# A helical minibinder on shikimate kinase

The starting design is a 72-residue, four-helix minibinder that lies against a shikimate kinase from Desulfuromonas. Binder helices 2, 3 and 4 make the contacts, using aromatic and aliphatic side chains interspersed with charged ones. All structures and binding effects described here are computed, not measured.

Target sequence: MTYKKIYFVGFMGSGKSTVGKLLADALGMGFIDLDDEVVKRQQRSINAIFREEGEDVFRRYESELLKEFSVKEGLVFSTGGGIIGSERNWQIMNSCGVVVFLACSWPTVLARLEGSSERPLVNQNDLESLKALYESRQELYRRADVQIDVDELTPEEVVLEIKQKLAQG

Starting binder sequence: SPLEELERVEDPEDMLRFARKYLAFVLYYFDGDFIFELLRRFQEVSVDDEEEVRELFEEFKEYFRAALRYRR

Computed backbone of the complex, before any changes:
């Protein structure tokens, strides 16, 4: 089986862009970060787009690019964490390529967020809201064709595991 | 209010404290690896590196203000 496109999904901090770039290089494919592409096309930062036109418009730009790129081959995509909220986006990704979920446990996300800081996060309500968002998205991410548990893997190890799973199909 | 709190932020230690307090709030609205890594670096920076703290805080402020506009 020859993969025309590979789409990475996963919660923030799972390494989609880093792993995606490495995989694209390893397979001789192009790499697209959809959020970066929106920024490039609009010539505005994500911050400016949200401020001037709102989140819903930014999400539409993401979906439009996903559809635009659907006719091309040999691309690896890093997607925003919210792209899985649209059934139309799933239809495009499933019909055009393989979806890979980089599964990162909540303790690992939290550890990567806190880094080496000696001080705990002060705003517990926002942290609980972020955890609730994380939990609410896991069922949607599990719709992916392939899942890689990344908690204790380097980006290079993740790429090797992906290549092995893709070769099996 | 969070905006009144932001207006009182004056020195690097206050900047780091503010950013740590609102980090998860900002991440809730800006869901991408690039913002996650930017904010994580801000959380790890030394207060003694005042120029870097101020540069990171200016970027953080813009995301923070945007997140507030879209909270309901």
């Amino acid at each position: 089986m020859t993969y025309k496109k590979i789409y990475f999904v996963g919660f923030m901090g799972s390494g989609k862009s880093t792993v995606g770039k490495l995989l694209a290089d390893a397979l001789g494919m192009g790499f697209i970060d959809l959020d970066d592409e929106v920024v490039k096309r609009q010539q505005r930062s994500i911050n400016a787009i949200f401020r001037e036109e709102g989140e819903d418009v930014f999400r539409r730009y993401e979906s439009e690019l996903l559809k635009e790129f659907s006719v091309k081959e040999g691309l690896v995509f890093s997607t925003g964490g919210g792209i899985i909220g649209s059934e139309r986006n799933w239809q495009i990704m499933n019909s055009c390529g393989v979806v890979v979920f980089l599964a990162c446990s909540w303790p690992t996300v939290l550890a990567r967020l806190e880094g080496s800081s000696e001080r705990p996060l002060v705003n517990q309500n926002d942290l609980e809201s972020l955890k609730a968002l994380y939990e609410s998205r896991q069922e949607l991410y599990r719709r992916a064709d392939v899942q890689i548990d990344v908690d204790e893997l380097t980006p290079e190890e993740v790429v090797l595991e992906i290549k092995q799973k893709l070769a099996q199909g | 209010s969070p905006l009144e709190e932001l207006e009182r932020v004056e020195d690097p230690e206050d900047m780091l404290r503010f950013a740590r307090k609102y980090l998860a709030f900002v991440l809730y609205y800006f869901d991408g690896d690039f913002i996650f890594e930017l904010l994580r670096r801000f959380q790890e920076v030394s207060v003694d590196d005042e120029e870097e703290v101020r540069e990171l805080f200016e970027e953080f402020k813009e995301y923070f203000r945007a997140a507030l506009r879209y909270r309901r």

Helix 2 runs along the target's V122 and the helix from D126 to L133. Helix 3 covers target M12, G13, R112 and L113, while helix 4 meets target N47, F50 and R51. Each mutant is built on, and compared with, the baseline: the best design so far.

## Helix 2 near target V122 and D126

We begin with A to N at position 24, where the binder's alanine rests on target D126 and L127. Predicted binding after this edit is weaker. The model cannot place the mutant with confidence, so there are no new contacts to read. A larger, polar side chain probably fits poorly where the two helices come close.

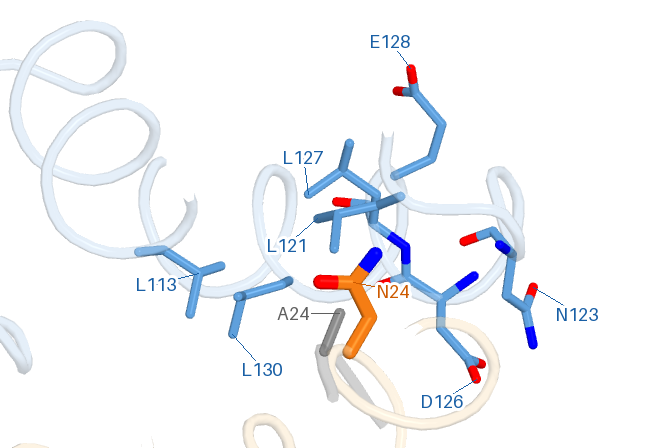
A to N at position 24, overlaid on the baseline pose near target D126, L127 and L130, with the old side chain gray, the new one orange and target residues blue. These views use one predicted model apiece and draw its polar contacts as dashes; the text follows the consensus of the predictions, so the two can differ.

The next edit is K to E at position 21, whose lysine lies against target V122. The mutation is predicted to compromise affinity, and the pose becomes uncertain. Giving up a positive charge near target D126 may be the cause.

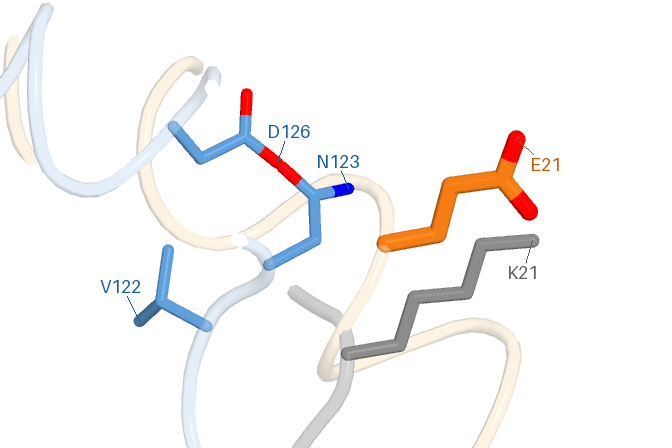
K to E at position 21, with target V122, N123 and D126.

F to A at position 25 removes a ring that contacts target D126. Per the model, binding moves neither up nor down appreciably. Alanine still reaches D126. Binder R71 gains a salt bridge to that residue and binder D31 a hydrogen bond to the target M12 backbone, while binder R40 leaves target R112 and L113. The ring appears dispensable, perhaps because a carboxylate offers it little hydrophobic surface.

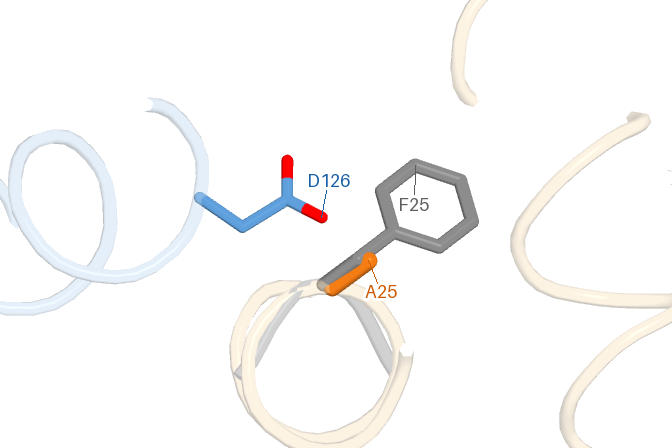
F to A at position 25, with target D126.

## Helix 3 and the surface around target L113

F to K at position 36 replaces a ring nestled among target M12, G13, R112 and L113. Binding is expected to be weaker, and no reliable pose emerges. Lysine likely covers this patch poorly, and it brings a positive charge close to R112.

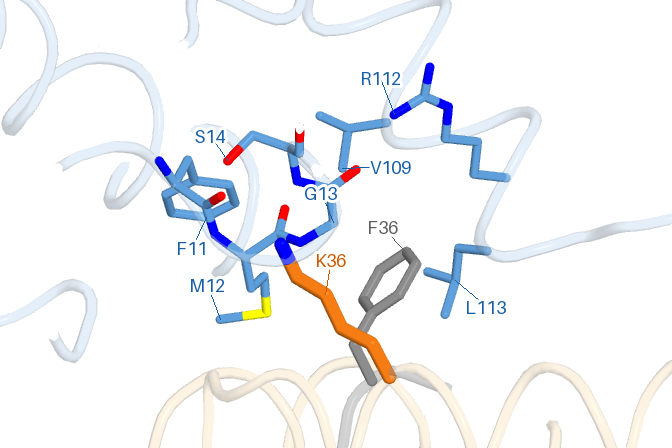
F to K at position 36, overlaid on the baseline pose among target M12, G13, R112 and L113.

One turn along, R to K at position 40 changes a side chain lying on target R112 and L113. The mutation largely spares predicted affinity. Lysine only grazes R112. Binder D31 gains contact with target R137, and binder D33 loses its hydrogen bond to the target K16 backbone. The arginine's packing seems to contribute little.

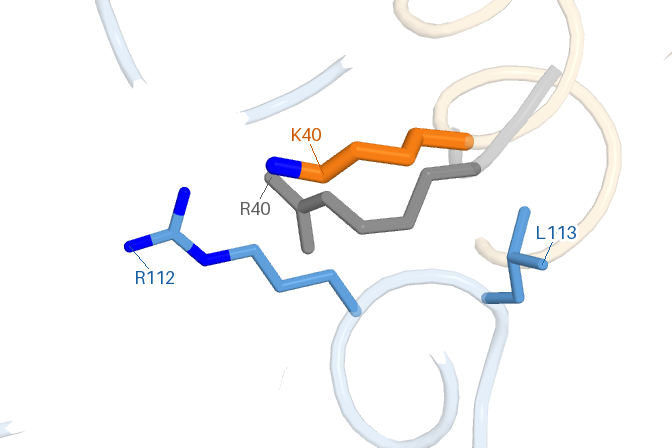
R to K at position 40, with target R112 and L113.

Now take F to M at position 34, where the ring sits on target I46. Modelled binding stays about level with the baseline. Methionine just brushes target D36 and I46. Binder F30 picks up target N47, binder D33 trades its hydrogen bond to the target G13 backbone for one to target S17, and binder R40 leaves target R112 and L113. These gains and losses may roughly cancel.

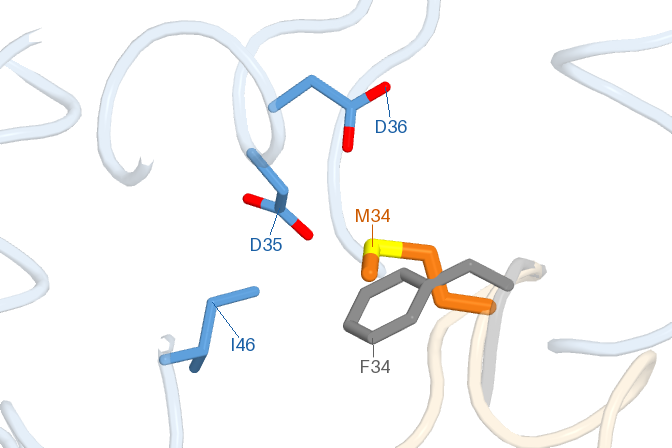
F to M at position 34, with target D35, D36 and I46.

F to N at position 36 again replaces the ring between target M12 and L113. Computed binding is weaker, with no trustworthy pose. Asparagine is uncharged, so charge alone cannot explain both results here. Loss of a broad nonpolar surface is the likelier shared cause.

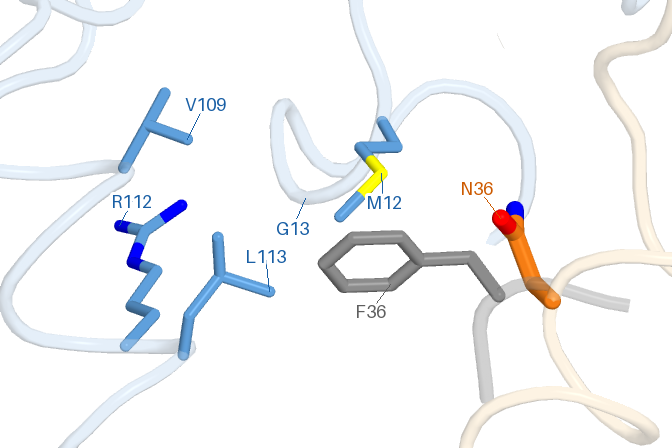
F to N at position 36, with target M12, G13, R112 and L113.

Beside this patch on helix 2, R to E at position 20 reverses a charge that only skims target S117, R119, L121 and V122. The mutation is predicted to compromise affinity, and the model no longer settles on a pose. Such light contacts do not explain the loss.

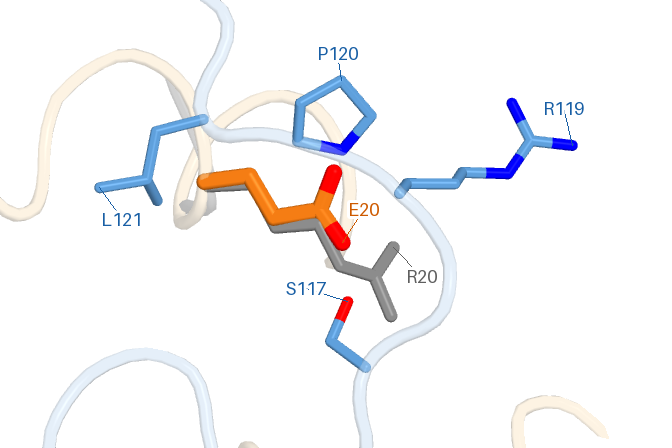
R to E at position 20, overlaid on the baseline pose near target S117, R119 and L121.

F to W at position 36 changes the ring that covers target M12, G13, R112 and L113. Per the model, binding moves upward, and this mutant becomes the baseline. Tryptophan touches the same four residues, probably covering them more fully with its larger ring system, which fits the lysine and asparagine results.

The surroundings also adjust. Binder K21 exchanges its packing on target V122 for a hydrogen bond between its own backbone and that of target N123. Binder D31 and D33 lose hydrogen bonds to the backbones of target G81 and K16, respectively.

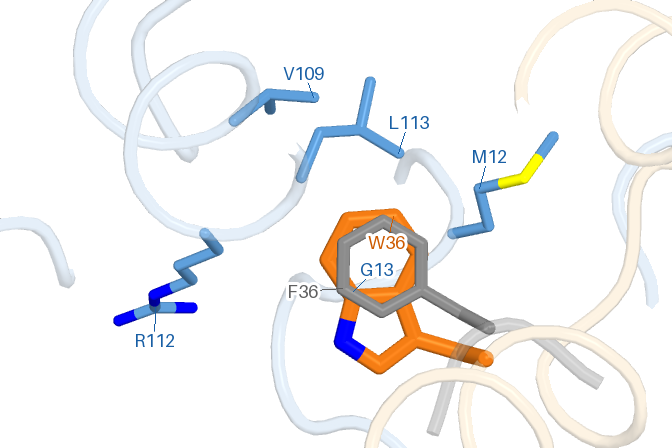
F to W at position 36, with target M12, G13, V109, R112 and L113.

## Helices 1 and 2 along target N123 to L133

With W36 in place, Y to A at position 28 removes a ring spanning target S129, L130 and L133. Predicted binding is weaker, and the binder's placement is in doubt. Unlike the ring at position 25, this one lies on leucines, and a methyl group presumably cannot replace that hydrophobic packing.

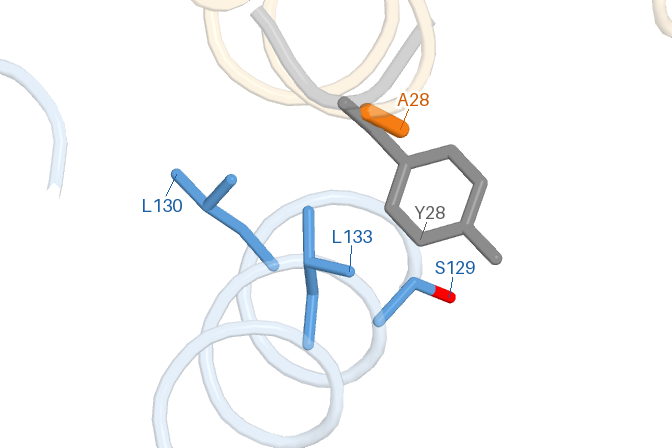
Y to A at position 28, overlaid on the baseline pose beside target S129, L130 and L133.

K to L at position 21 alters the residue whose backbone now bonds to target N123. The mutation severely compromises predicted affinity and leaves no dependable pose. Leucine has the same backbone groups, so that bond does not account for the result. Both replacements tried here remove a positive charge, which suggests that the charge matters.

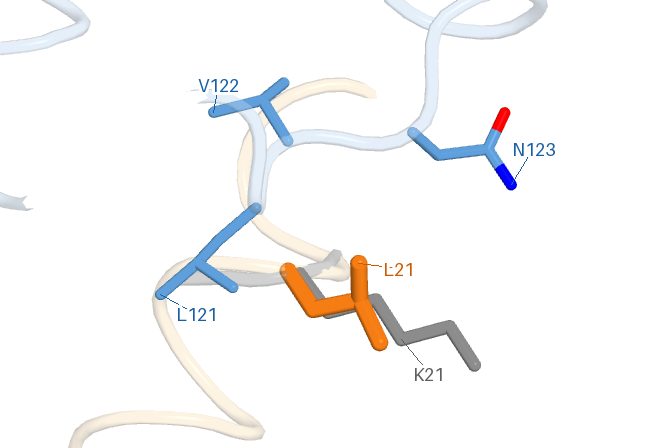
K to L at position 21, overlaid on the baseline pose near target L121, V122 and N123.

On helix 1, P to R at position 2 replaces a residue with no consistent target contact. Modelled binding moves sharply upward, and R2 joins W36 in the baseline. The arginine forms a salt bridge with target D126. Its length and charge likely let it give a partner to a carboxylate that helix 2 only packs against.

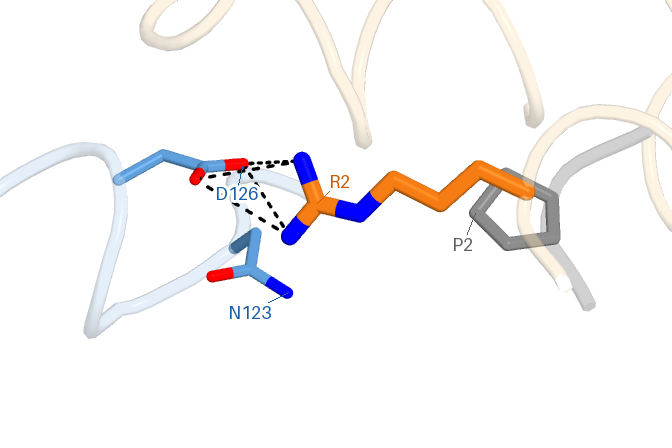
P to R at position 2, with target N123 and D126.

## Helices 3 and 4 at target K16 and N47

Consider D to V at position 33. In this baseline, the binder's aspartate hydrogen-bonds to the target G13 backbone and forms a salt bridge with target K16. Binding after the edit is predicted to be much weaker. Valine makes only glancing contact with the target's own D33, D35 and S78, and binder Y28 slips off target L130. A hydrocarbon side chain can replace neither polar interaction, which probably explains the loss.

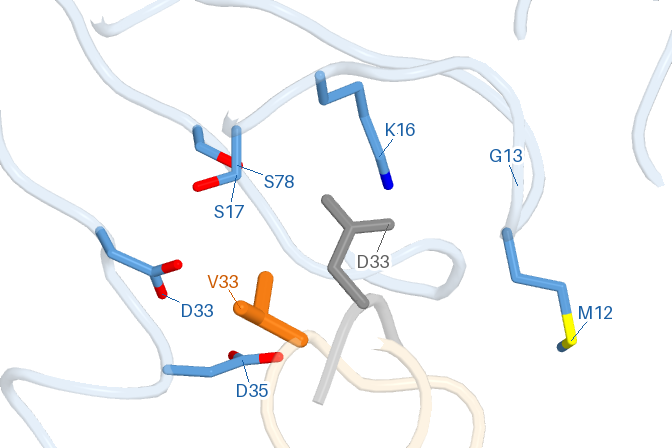
D to V at binder position 33, with target G13, K16, D33, D35 and S78.

Y to A at position 63 shortens a helix 4 side chain that leans on target N47. The mutation is expected to compromise affinity heavily. Alanine hardly reaches N47, and binder F34 loses contact with target D35. The tyrosine may both cover N47 and support nearby parts of the binder.

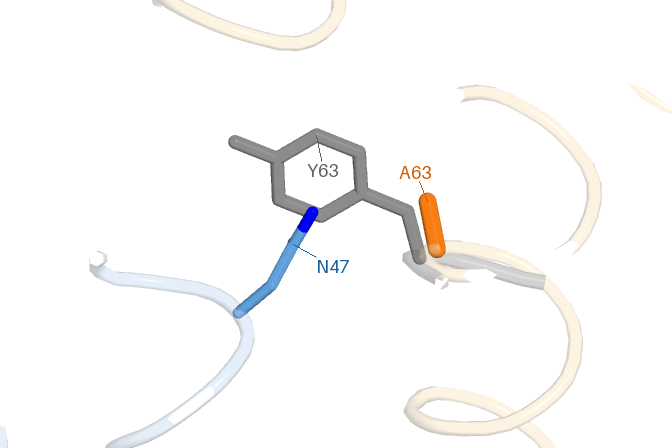
Y to A at position 63, with target N47.

D to Y at position 33 replaces the same partner of target G13 and K16. Per the model, binding moves downward. Tyrosine merely grazes target D35, and binder Y28 again loses target L130. The predicted penalty is smaller than with valine, but both results suggest that this site needs a carboxylate.

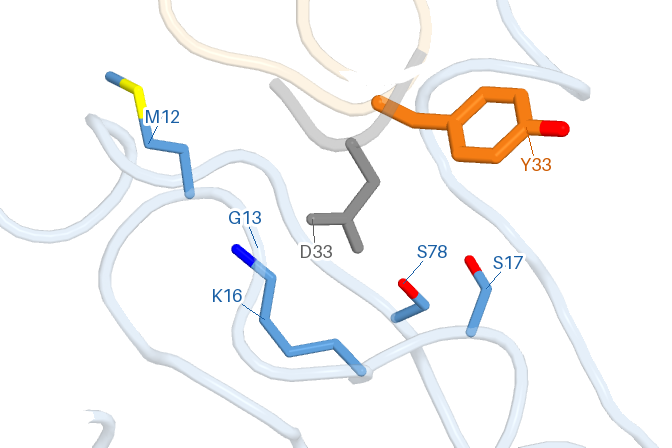
D to Y at position 33, with target G13, K16 and S17.

A to T at position 66 enlarges a residue that scarcely meets target N47. Computed binding is stronger, so T66 is carried forward with R2 and W36. Threonine hydrogen-bonds to N47 and packs against target F50 and R51, although binder A24 loses target L127. Its hydroxyl and methyl groups seem well matched to a spot offering both an amide and nonpolar surface.

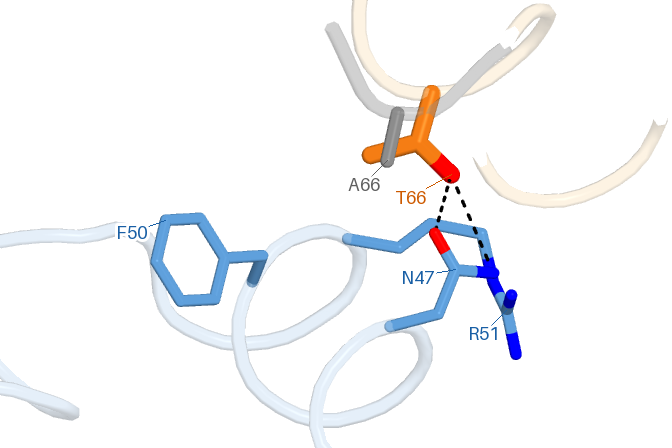
A to T at position 66, with target N47, F50 and R51.

E to R at position 44 reverses the charge of a residue with no lasting target contact in this baseline. The mutation leaves predicted affinity about the same and is not kept. Arginine finds no steady contact either. In contrast to position 2, there is apparently no partner within reach.

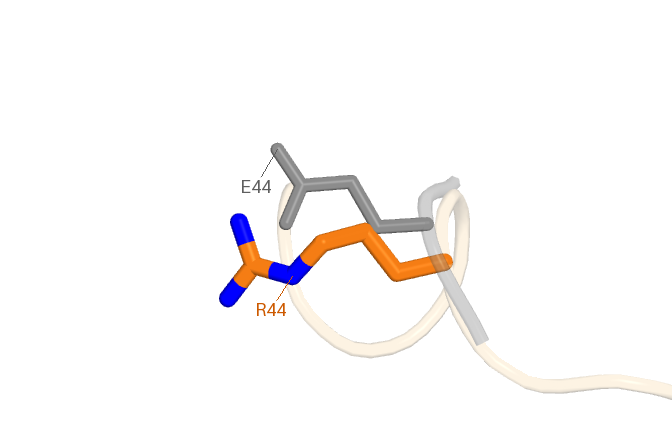
E to R at position 44, with no target residue close enough to be drawn.

Y to F at position 63 removes only the hydroxyl from the ring against target N47. Modelled binding moves downward. Phenylalanine still packs on N47, and binder D33 gains contact with target M12, so the contacts do not explain the decline. Alongside the larger predicted loss with alanine, it suggests that ring and hydroxyl both contribute.

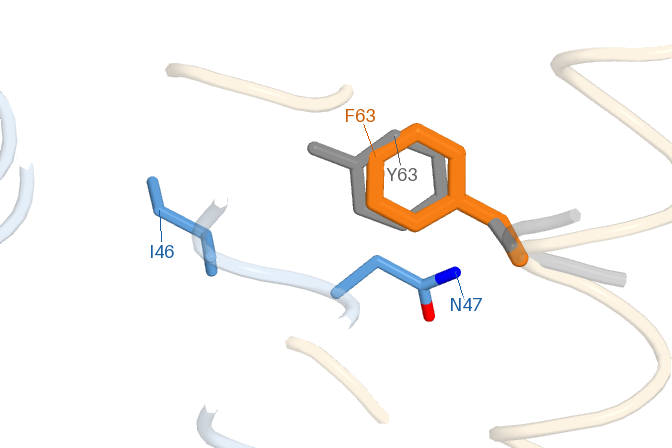
Y to F at position 63, with target I46 and N47.

## The assembled interface

The best design carries three edits: F to W at position 36, P to R at position 2 and A to T at position 66. Its predicted binding is far stronger than that of the starting design, and its interface is modelled with confidence.

Final binder sequence: SRLEELERVEDPEDMLRFARKYLAFVLYYFDGDFIWELLRRFQEVSVDDEEEVRELFEEFKEYFRTALRYRR

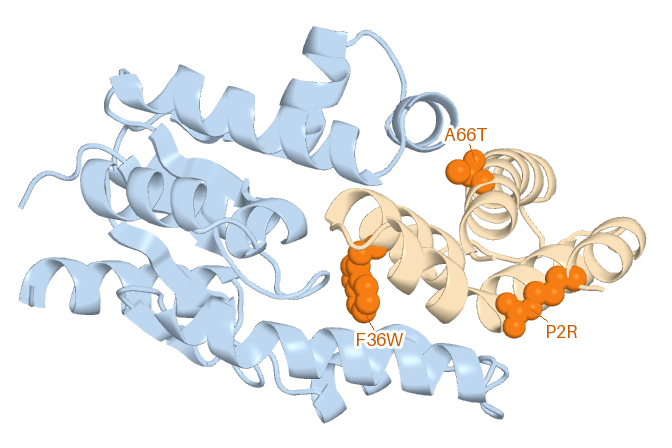
The final complex, with the target pale blue, the binder pale orange and the side chains that differ from the start as orange spheres.

## What this target wants

The predictions favor large aromatics on two nonpolar patches: tryptophan at binder position 36, over target M12, G13, V109, R112 and L113, and tyrosine at 28, over target L130 and L133. They favor two charge pairs: arginine at binder position 2 with target D126, and aspartate at 33 with target K16. Around target N47, they prefer tyrosine at binder position 63 and threonine at 66.

On helix 2, the predictions favor keeping alanine at 24 and the positive residues at 20 and 21, although the reasons are less certain. Binder positions 25, 34, 40 and 44 each tolerate the one replacement tried. The changes to avoid, by these predictions, are a polar or charged side chain in place of the ring at 36, loss of the carboxylate at 33, trimming the tyrosines at 28 or 63, and removing the positive charge at 20 or 21.